# Minibinder interface with a bacterial URO-D domain protein

The target was a bacterial uroporphyrinogen decarboxylase (URO-D) domain-containing protein.

Target sequence: MPQIPGHLLTTMLDFMARRINVQLTRLKERNANAFMFVDEPGLQFLFSAMAGYGDIKARDDMDYFFAQVDRPRGIHLCGNPDWDFLLRMDLDVLSLDVHTNGEIFVSYAKAIQKFLDRGGVLVWGMVPTGIEAFEKEAIPYLTERLEDVWQTLWSKGIDRDLLVSQSMLSPATCCLINPDKEKTVERAFSAVNQMKEILGNKYL

Starting binder: SSFPDELARIFRVRYVLVTDDPNVTAKEVLRELEEAREVLEELAKDGVLMPPVELEYNDRTLNFVVPIKSSSSSSS

Predicted complex (target, then binder):
Amino acid sequence: MPQIPGHLLTTMLDFMARRINVQLTRLKERNANAFMFVDEPGLQFLFSAMAGYGDIKARDDMDYFFAQVDRPRGIHLCGNPDWDFLLRMDLDVLSLDVHTNGEIFVSYAKAIQKFLDRGGVLVWGMVPTGIEAFEKEAIPYLTERLEDVWQTLWSKGIDRDLLVSQSMLSPATCCLINPDKEKTVERAFSAVNQMKEILGNKYL
Amino acid sequence: SSFPDELARIFRVRYVLVTDDPNVTAKEVLRELEEAREVLEELAKDGVLMPPVELEYNDRTLNFVVPIKSSSSSSS
């Protein structure tokens, strides 16, 4: 489909934002600490489904869409997206697979600082969830890799206190895609908390 | 690709559990992730989610995050 008429697109964006808000409401009924990320591959398909419009139109449409999503508004970044575009969106949380993408992410320090300045939260996905990768990489090594990313950002002028205080840790990928879900959650949660303790003692 | 498949891909979302309580255990985290899966499955049965998105939600949409800095002031 080469192009979607403007009023149909607006209706689609309204409908999809409402569906996200219904999911979040139902999840928060079970756990008040729940929130939702929109996956970055899903955003790429949004642009693809609306082929034929430029970056300004795409930004306006994404701003319109996210304005209707209940806060906190989050995006999970699986690959190497347009970080400058994503960091400039009116979002509260950016989650990334830093285990894979940390070296590229640091090149966007100026946009990262602006995101942090407006209260943005970064979630660092550093702990692998596949058993083979997990067994190859000790917790101190994973922590050192994340510290290298943070040290690079600080050397580029990122505010030291904002970065640490507005950071969260997570597994690099979803735990439940692995064959042994219970063991995967157990080892990933333990690893994330060990990293939290090391980093908190060092930088807080 | 069909329009419904494209819509399903646009609305791939992740449920994320924030665990800021230092006493939370891995068993409690797993239990909450499984309860969230149940919520998403019920929404799919009610027609809120598309079938392909439902499958991905069971396996790919559930995760947890742990803040570096606790939300409460440190006790002293």

All structures and outcomes here came from computational prediction, not from an assay.

## The second strand and surrounding sites

Trial 1 made Leu49→Phe, Asn63→Arg and Phe64→Ile in the starting binder, the first template (the best design so far). Leu49, in a loop, had touched target Gln23. On the second strand, Asn63 and Phe64 had shared target Pro171, and Phe64 had also met Ala188, Phe189 and Val192. Predicted affinity went down. Phe49 lay on target Phe15 and Met16, Arg63 hydrogen-bonded to His76, and Ile64 kept only Phe189. The smaller side chain at 64 may have underfilled its hydrophobic site, though the three effects were not separated.

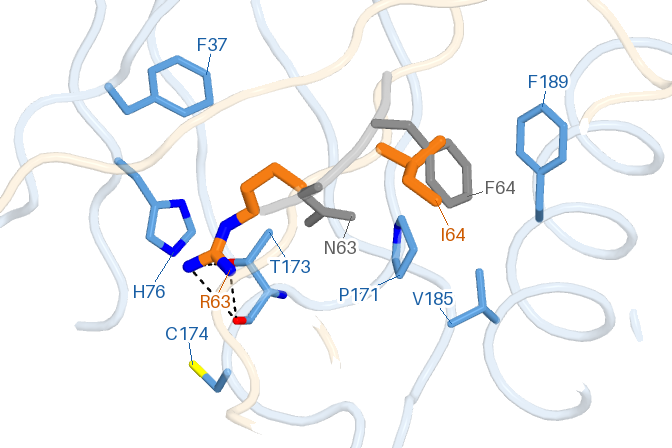
Phe64→Ile and Asn63→Arg near target His76, Pro171 and Phe189, with old side chains in gray, new ones in orange and target residues in blue. Throughout, dashed lines are the polar contacts of just the one model drawn; the text goes by what most predictions agree on, which may be fewer bonds.

Trial 2 combined Arg12→Ala, Phe64→Asp and Lys69→Glu. Loop residue Arg12 had packed on target Asp39 and bonded to it backbone to backbone, Phe64 had filled its hydrophobic site, and Lys69 had rested on target Ser165 and Leu204. The computed verdict was strongly detrimental. The model could not place the binder reliably. Putting a carboxylate among nonpolar groups at 64 was a plausible cause.

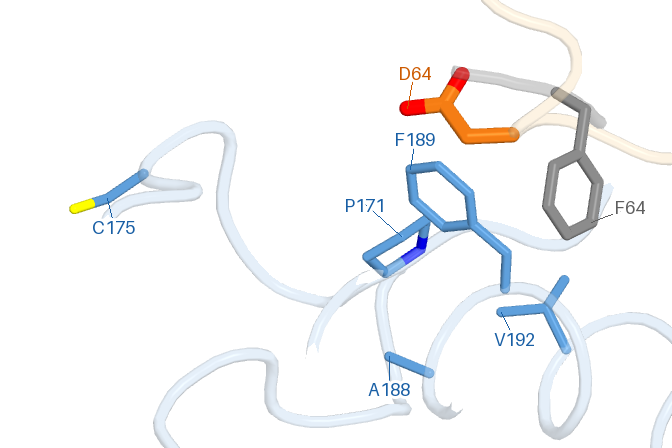
Phe64→Asp with target Pro171, Ala188, Phe189 and Val192.

Trial 3 made Val13→Ile, Phe64→Leu and Ile68→Phe. Besides the Phe64 site, this involved first-strand Val13, against target Ile20 and Met36, and loop residue Ile68, in a pocket of target Trp150, Ser167, Leu169, Leu199 and Leu204. The modelled interface was likely worse than the template's. No dependable pose emerged. All three positions stayed hydrophobic, suggesting that shape mattered too.

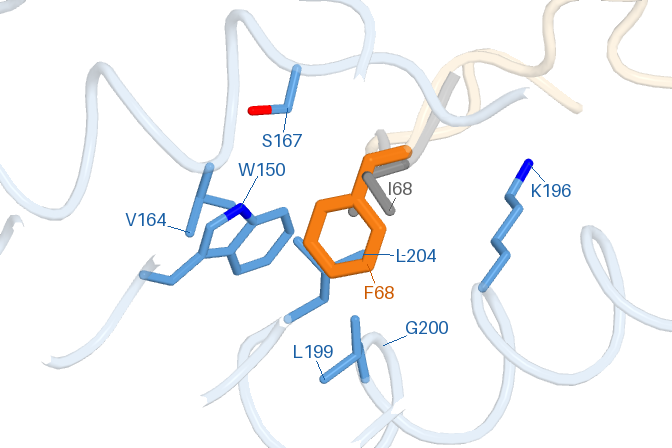
Ile68→Phe with target Trp150, Ser167, Leu199 and Leu204.

Trial 4 introduced Glu6→Arg, Ile10→Lys and Pro67→Phe. In the first helix, Glu6 had lacked a steady partner and Ile10 had grazed target Gly42 and Phe45. Second-strand Pro67 had packed on target Met168, its backbone bonded to Lys196. Incorporating these was predicted to reduce affinity sharply. The binder's position became uncertain. Either the added positive charge or the loss of proline's backbone restraint could have contributed.

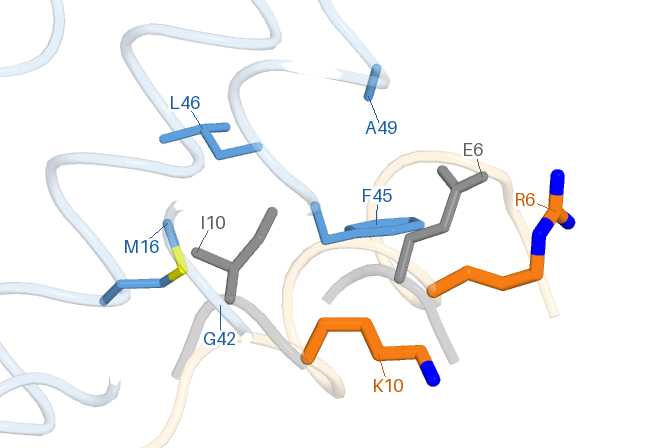
Ile10→Lys and Glu6→Arg near target Met16, Gly42, Phe45 and Leu46.

## The helices and flanking contacts

Trial 5 paired Ile10→Thr, at the light contact with target Gly42 and Phe45, with Leu40→Val in the second helix, where leucine had packed on target Leu27. The bottom line was poorer predicted binding. Thr10 brushed target residues 39 to 42, while Val40 left Leu27 and only skimmed Gln23. Valine was probably too short to keep that hydrophobic contact.

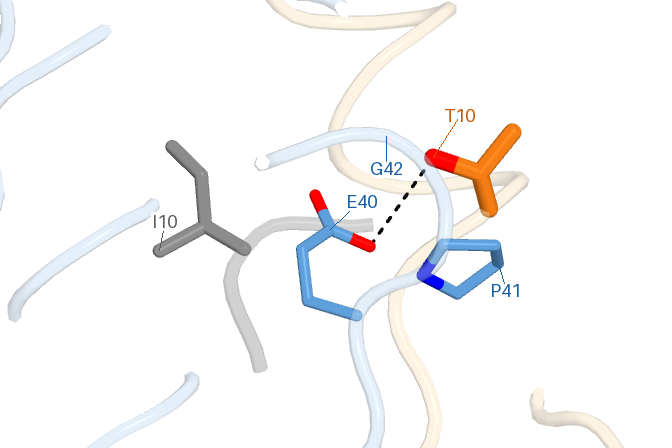
Ile10→Thr near target Glu40, Pro41 and Gly42, with the old binder laid onto the new pose.

Trial 6 combined Leu40→Val with Phe64→Val, shortening the side chains that had met target Leu27 and the Pro171/Phe189 site. Predicted affinity fell steeply. Unlike in trial 5, no reliable pose remained, perhaps because two separate hydrophobic contacts were weakened at once.

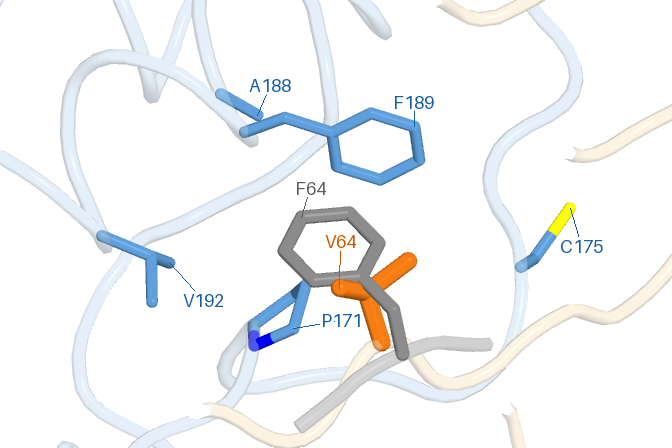
Phe64→Val with target Pro171, Ala188, Phe189 and Val192.

Trial 7 tested Asn63→Arg alone, replacing the side chain that had lain on target Pro171. The computed verdict was detrimental. Arg63 again hydrogen-bonded to target His76, but it left Pro171, and binder Arg14 lost its packing on target Phe37. The long arginine may have disturbed its neighbour on the first strand. This mutation could also have explained part of the loss in trial 1.

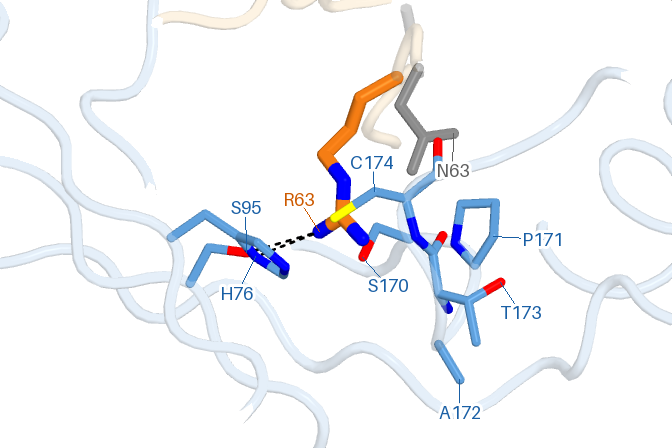
Asn63→Arg with target His76, Ser170 and Pro171.

Trial 8 made Leu7→Phe, Arg14→Lys and Lys69→Glu. First-helix Leu7 had touched target Met12 and Met16, and Lys69 had touched Ser165 and Leu204. Arg14 had packed on target Phe37, Asp39 and His76, with a backbone bond to Phe37 and a salt bridge to Asp39. The modelled interface was likely on a par with the template's, which was retained. All three kept their packing partners, and Lys14 kept the backbone bond but not the salt bridge. That bridge seemed dispensable, unless another mutation compensated.

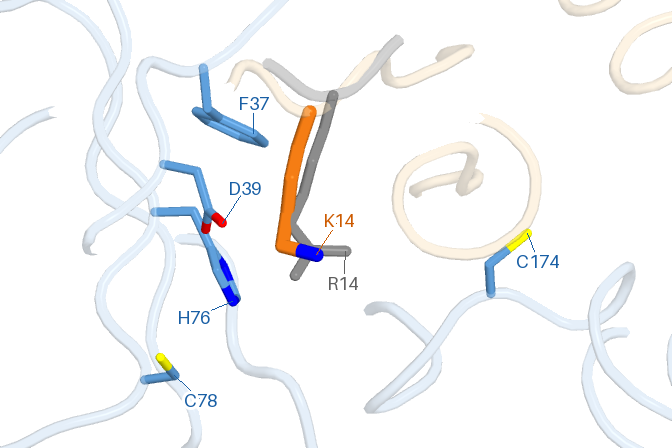
Arg14→Lys with target Phe37, Asp39 and His76.

Trial 9 made Lys69→Arg, in the loop resting on target Ser165 and Leu204. Incorporating it was predicted to leave affinity about the same. Arginine kept both contacts, as glutamate had, suggesting that the side chain's nonpolar stem mattered more than its charge.

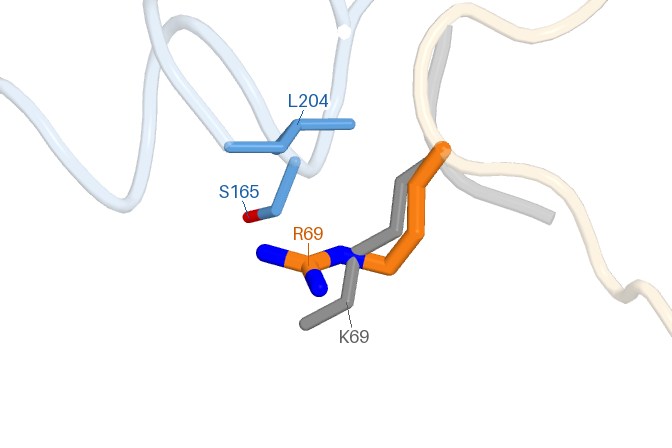
Lys69→Arg with target Ser165 and Leu204.

Trial 10 made Leu40→Lys at the second helix's contact with target Leu27. It came down to poorer predicted binding, and the starting binder remained the template. Lys40 packed on target Gln23 instead, and binder Leu49 lost its own contact there. Like valine, lysine gave up Leu27, which appeared to favor a nonpolar partner with sufficient reach.

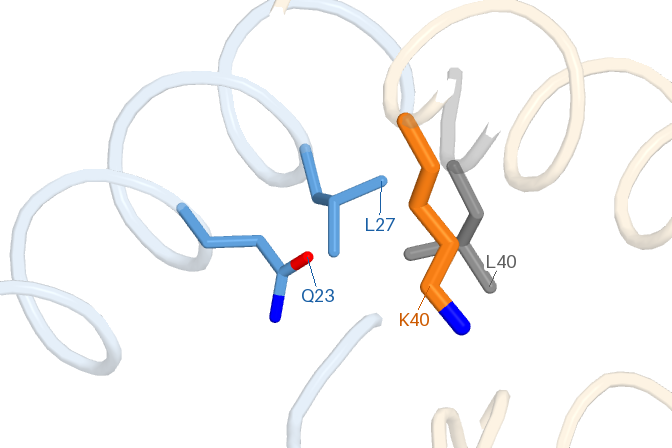
Leu40→Lys with target Gln23 and Leu27.

## The first strand and the pocket by target Trp150

Trial 11 made Tyr15→Arg on the first strand, where tyrosine had packed on target Leu27 and Ala34. Predicted affinity went up, and this variant became the template. Arg15 kept Leu27, added target Met36 and hydrogen-bonded to Gln23. The gain probably came from combining nonpolar packing along the stem with a polar contact.

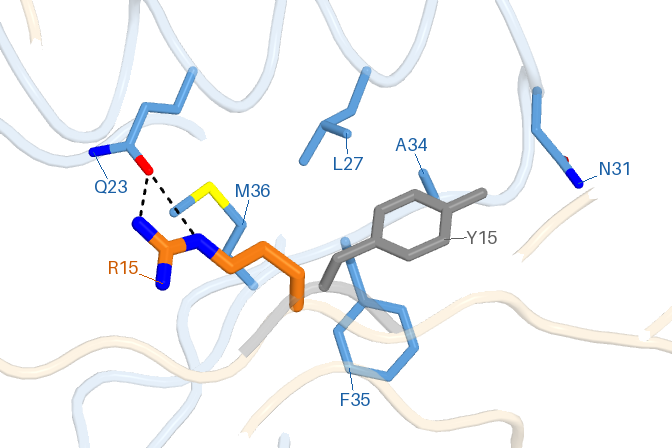
Tyr15→Arg with target Gln23, Leu27, Ala34 and Met36.

Trial 12 combined Ile10→Leu, Thr25→Asp and Ile68→Leu. In this template, Ile10 had packed on target Phe45, loop residue Thr25 had grazed Phe189, and Ile68 had sat among Trp150, Ser167, Leu169 and Leu199. The computed verdict was inconsequential, so none was kept. Leu10 added a backbone bond to target Gly42, and Asp25 stayed peripheral. Leu68 traded target Leu169 for Val164 and Lys196 while keeping the backbone bond to Ser167. The pocket seemed to accept either isomer.

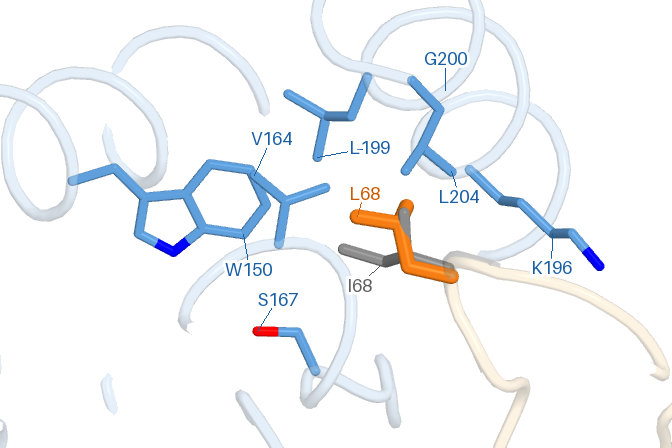
Ile68→Leu with target Trp150, Val164, Ser167, Lys196 and Leu199.

Trial 13 made Glu54→Arg and Ile68→Asp. Third-helix Glu54 had formed a salt bridge with target Arg19, and Ile68 had occupied the Trp150 pocket. The modelled interface was likely far worse than the template's. No trustworthy pose was found. Either change could have sufficed, since one set like charges against each other and the other offered a charge to a hydrophobic pocket.

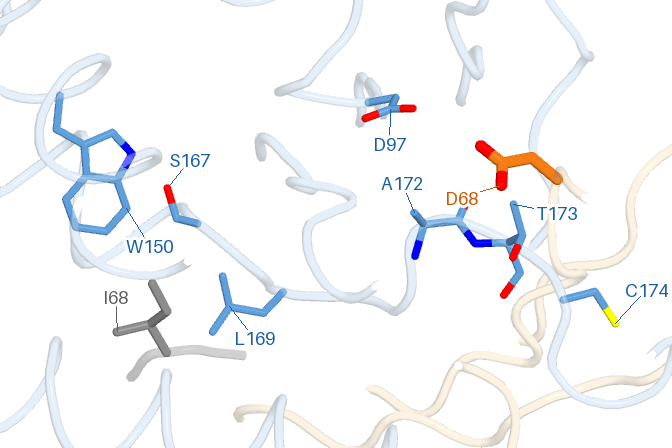
Ile68→Asp with target Trp150, Ser167 and Leu169, the variant laid onto the earlier design's pose.

## The later helices and adjoining loops

Trial 14 made Thr61→Ser in the third helix, where threonine had only brushed target Asp39 and Cys174. The mutation was predicted to have essentially no effect on affinity and was not kept. Ser61 had no steady partner, so the lost methyl group had probably contributed little.

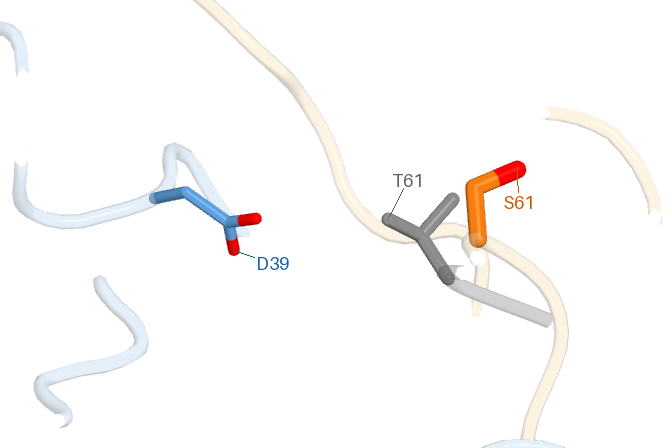
Thr61→Ser near target Asp39.

Trial 15 paired Ala26→Pro with Phe64→Tyr. Second-helix Ala26 had packed on target Glu186 and Phe189, and Phe64 on Pro171, Ala188, Phe189 and Val192. The net result was poorer predicted binding. Pro26 kept its partners and added target Ser190. Tyr64 hydrogen-bonded to target Asn193 but left Pro171 and Ala188. The hydroxyl may have drawn the ring out of its seat, although the proline could also have been responsible.

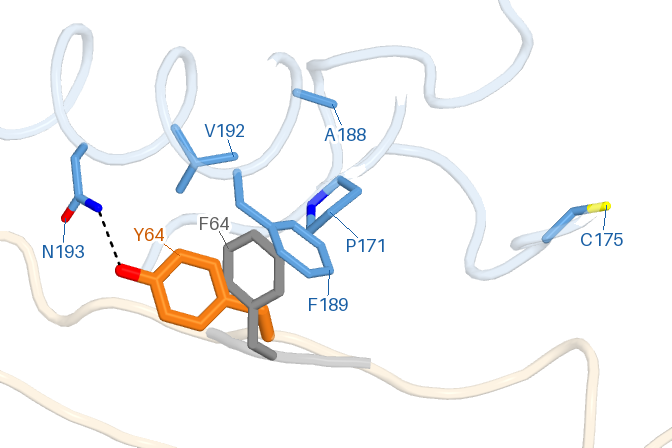
Phe64→Tyr with target Pro171, Ala188, Phe189, Val192 and Asn193.

Trial 16 made Lys69→Gly, removing the side chain that had rested on target Ser165 and Leu204. Predicted affinity dropped. Gly69 made only a faint contact with Leu204, and binder Ser70 lost a hydrogen bond to target Lys196. Given the earlier tolerance of arginine and glutamate, lost packing or a floppier backbone was a likelier cause than lost charge.

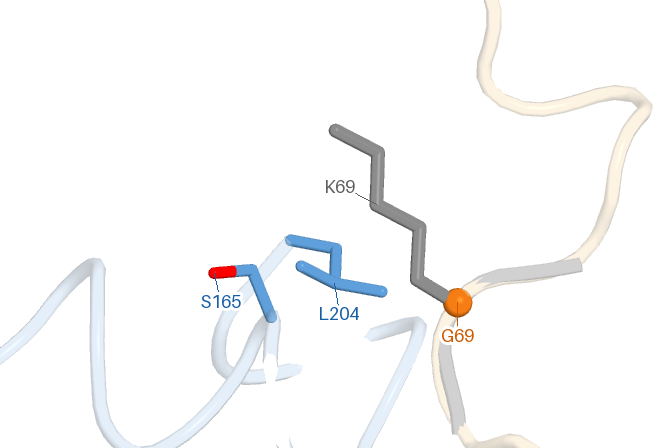
Lys69→Gly with target Ser165 and Leu204.

Trial 17 combined three loop mutations, Val24→Glu, Pro51→Ser and Ile68→Leu. Val24 had grazed target Phe189, Pro51 had lacked a steady partner, and Ile68 had filled the Trp150 pocket. The computed verdict was beneficial, and all three entered the template. Glu24 stayed peripheral and Ser51 brushed target Arg19. Leu68 added target Val164 and Lys196, this time keeping Leu169. Fuller packing may have helped, but Ile68→Leu had also been part of the neutral trial 12, so it could not be credited alone.

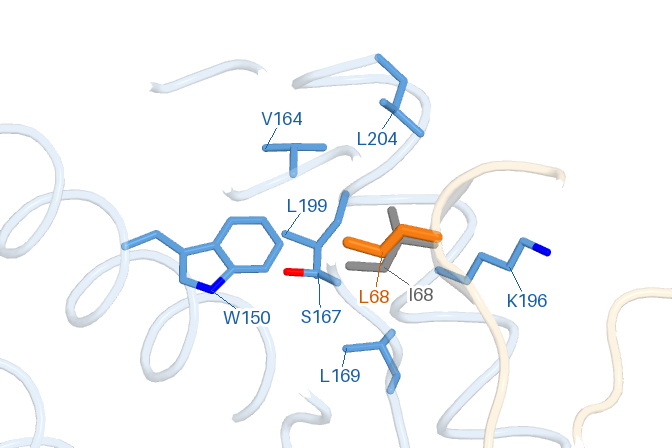
Ile68→Leu with target Trp150, Val164, Leu169, Lys196 and Leu199.

Trial 18 made Arg15→Tyr and Leu49→Ile. Arg15 had hydrogen-bonded to target Gln23 and packed on Leu27 and Met36. Leu49 had touched target Val22, its backbone bonded to Arg19 and Gln23. The modelled interface was likely better than the template's, and both mutations were kept. Ile49 made the same contacts as leucine. Tyr15, unlike the starting tyrosine, hydrogen-bonded to Gln23 and packed on Gln23, Leu24, Leu27 and Met36. Elsewhere, binder Val18 and Tyr57 gained hydrogen bonds to target Asn31 and Asp39. Since arginine had earlier beaten tyrosine, the better residue at 15 seemed to depend on its surroundings.

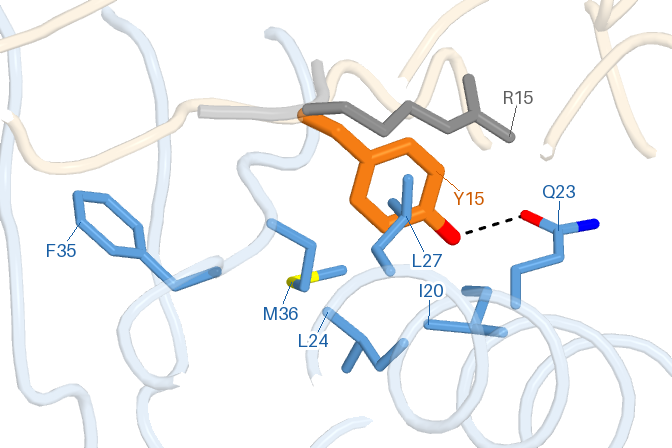
Arg15→Tyr with target Gln23, Leu24, Leu27 and Met36.

## The whole interface

The trial 18 design was the overall best, with a confidently modelled interface and far better predicted binding than the start. Its net mutations were Val24→Glu, Leu49→Ile, Pro51→Ser and Ile68→Leu.

Final binder: SSFPDELARIFRVRYVLVTDDPNETAKEVLRELEEAREVLEELAKDGVIMSPVELEYNDRTLNFVVPLKSSSSSSS

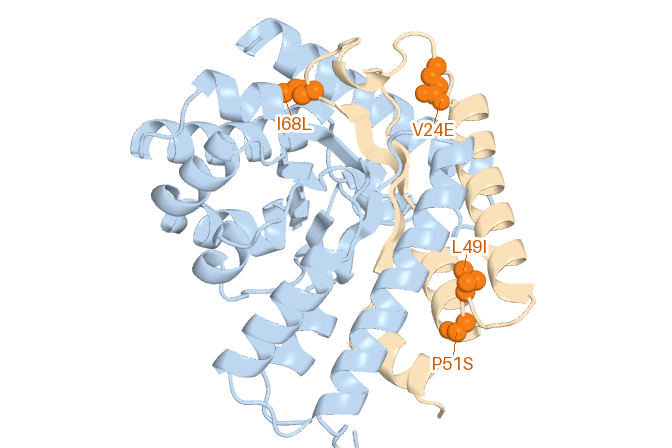
The final complex, target in pale blue and binder in pale orange, with side chains that differ from the start as orange spheres.

The predictions favored a binder that paired its backbone with two stretches of the target: binder positions 12, 14 and 16 with target Asp39, Phe37 and Phe35, and positions 66 and 68 with Leu169 and Ser167.

Around that frame, they favored phenylalanine at 64 against target Pro171 and Phe189, leucine or isoleucine at 68 in the Trp150 pocket, and leucine at 40 against Leu27. Every design that replaced residue 64 or 40 fared worse, though 64 was never changed alone. Position 15 did best when it both packed on target Leu27 and Met36 and hydrogen-bonded to Gln23, which arginine or tyrosine could do. Position 69 appeared to need a side chain for packing, with either charge tolerated.

The predictions disfavored arginine at 63, lysine at 40 and glycine at 69, each tested singly. On evidence from combined mutations, they also argued against aspartate at 64 or 68, phenylalanine at 68, and a positive charge at 54 facing target Arg19.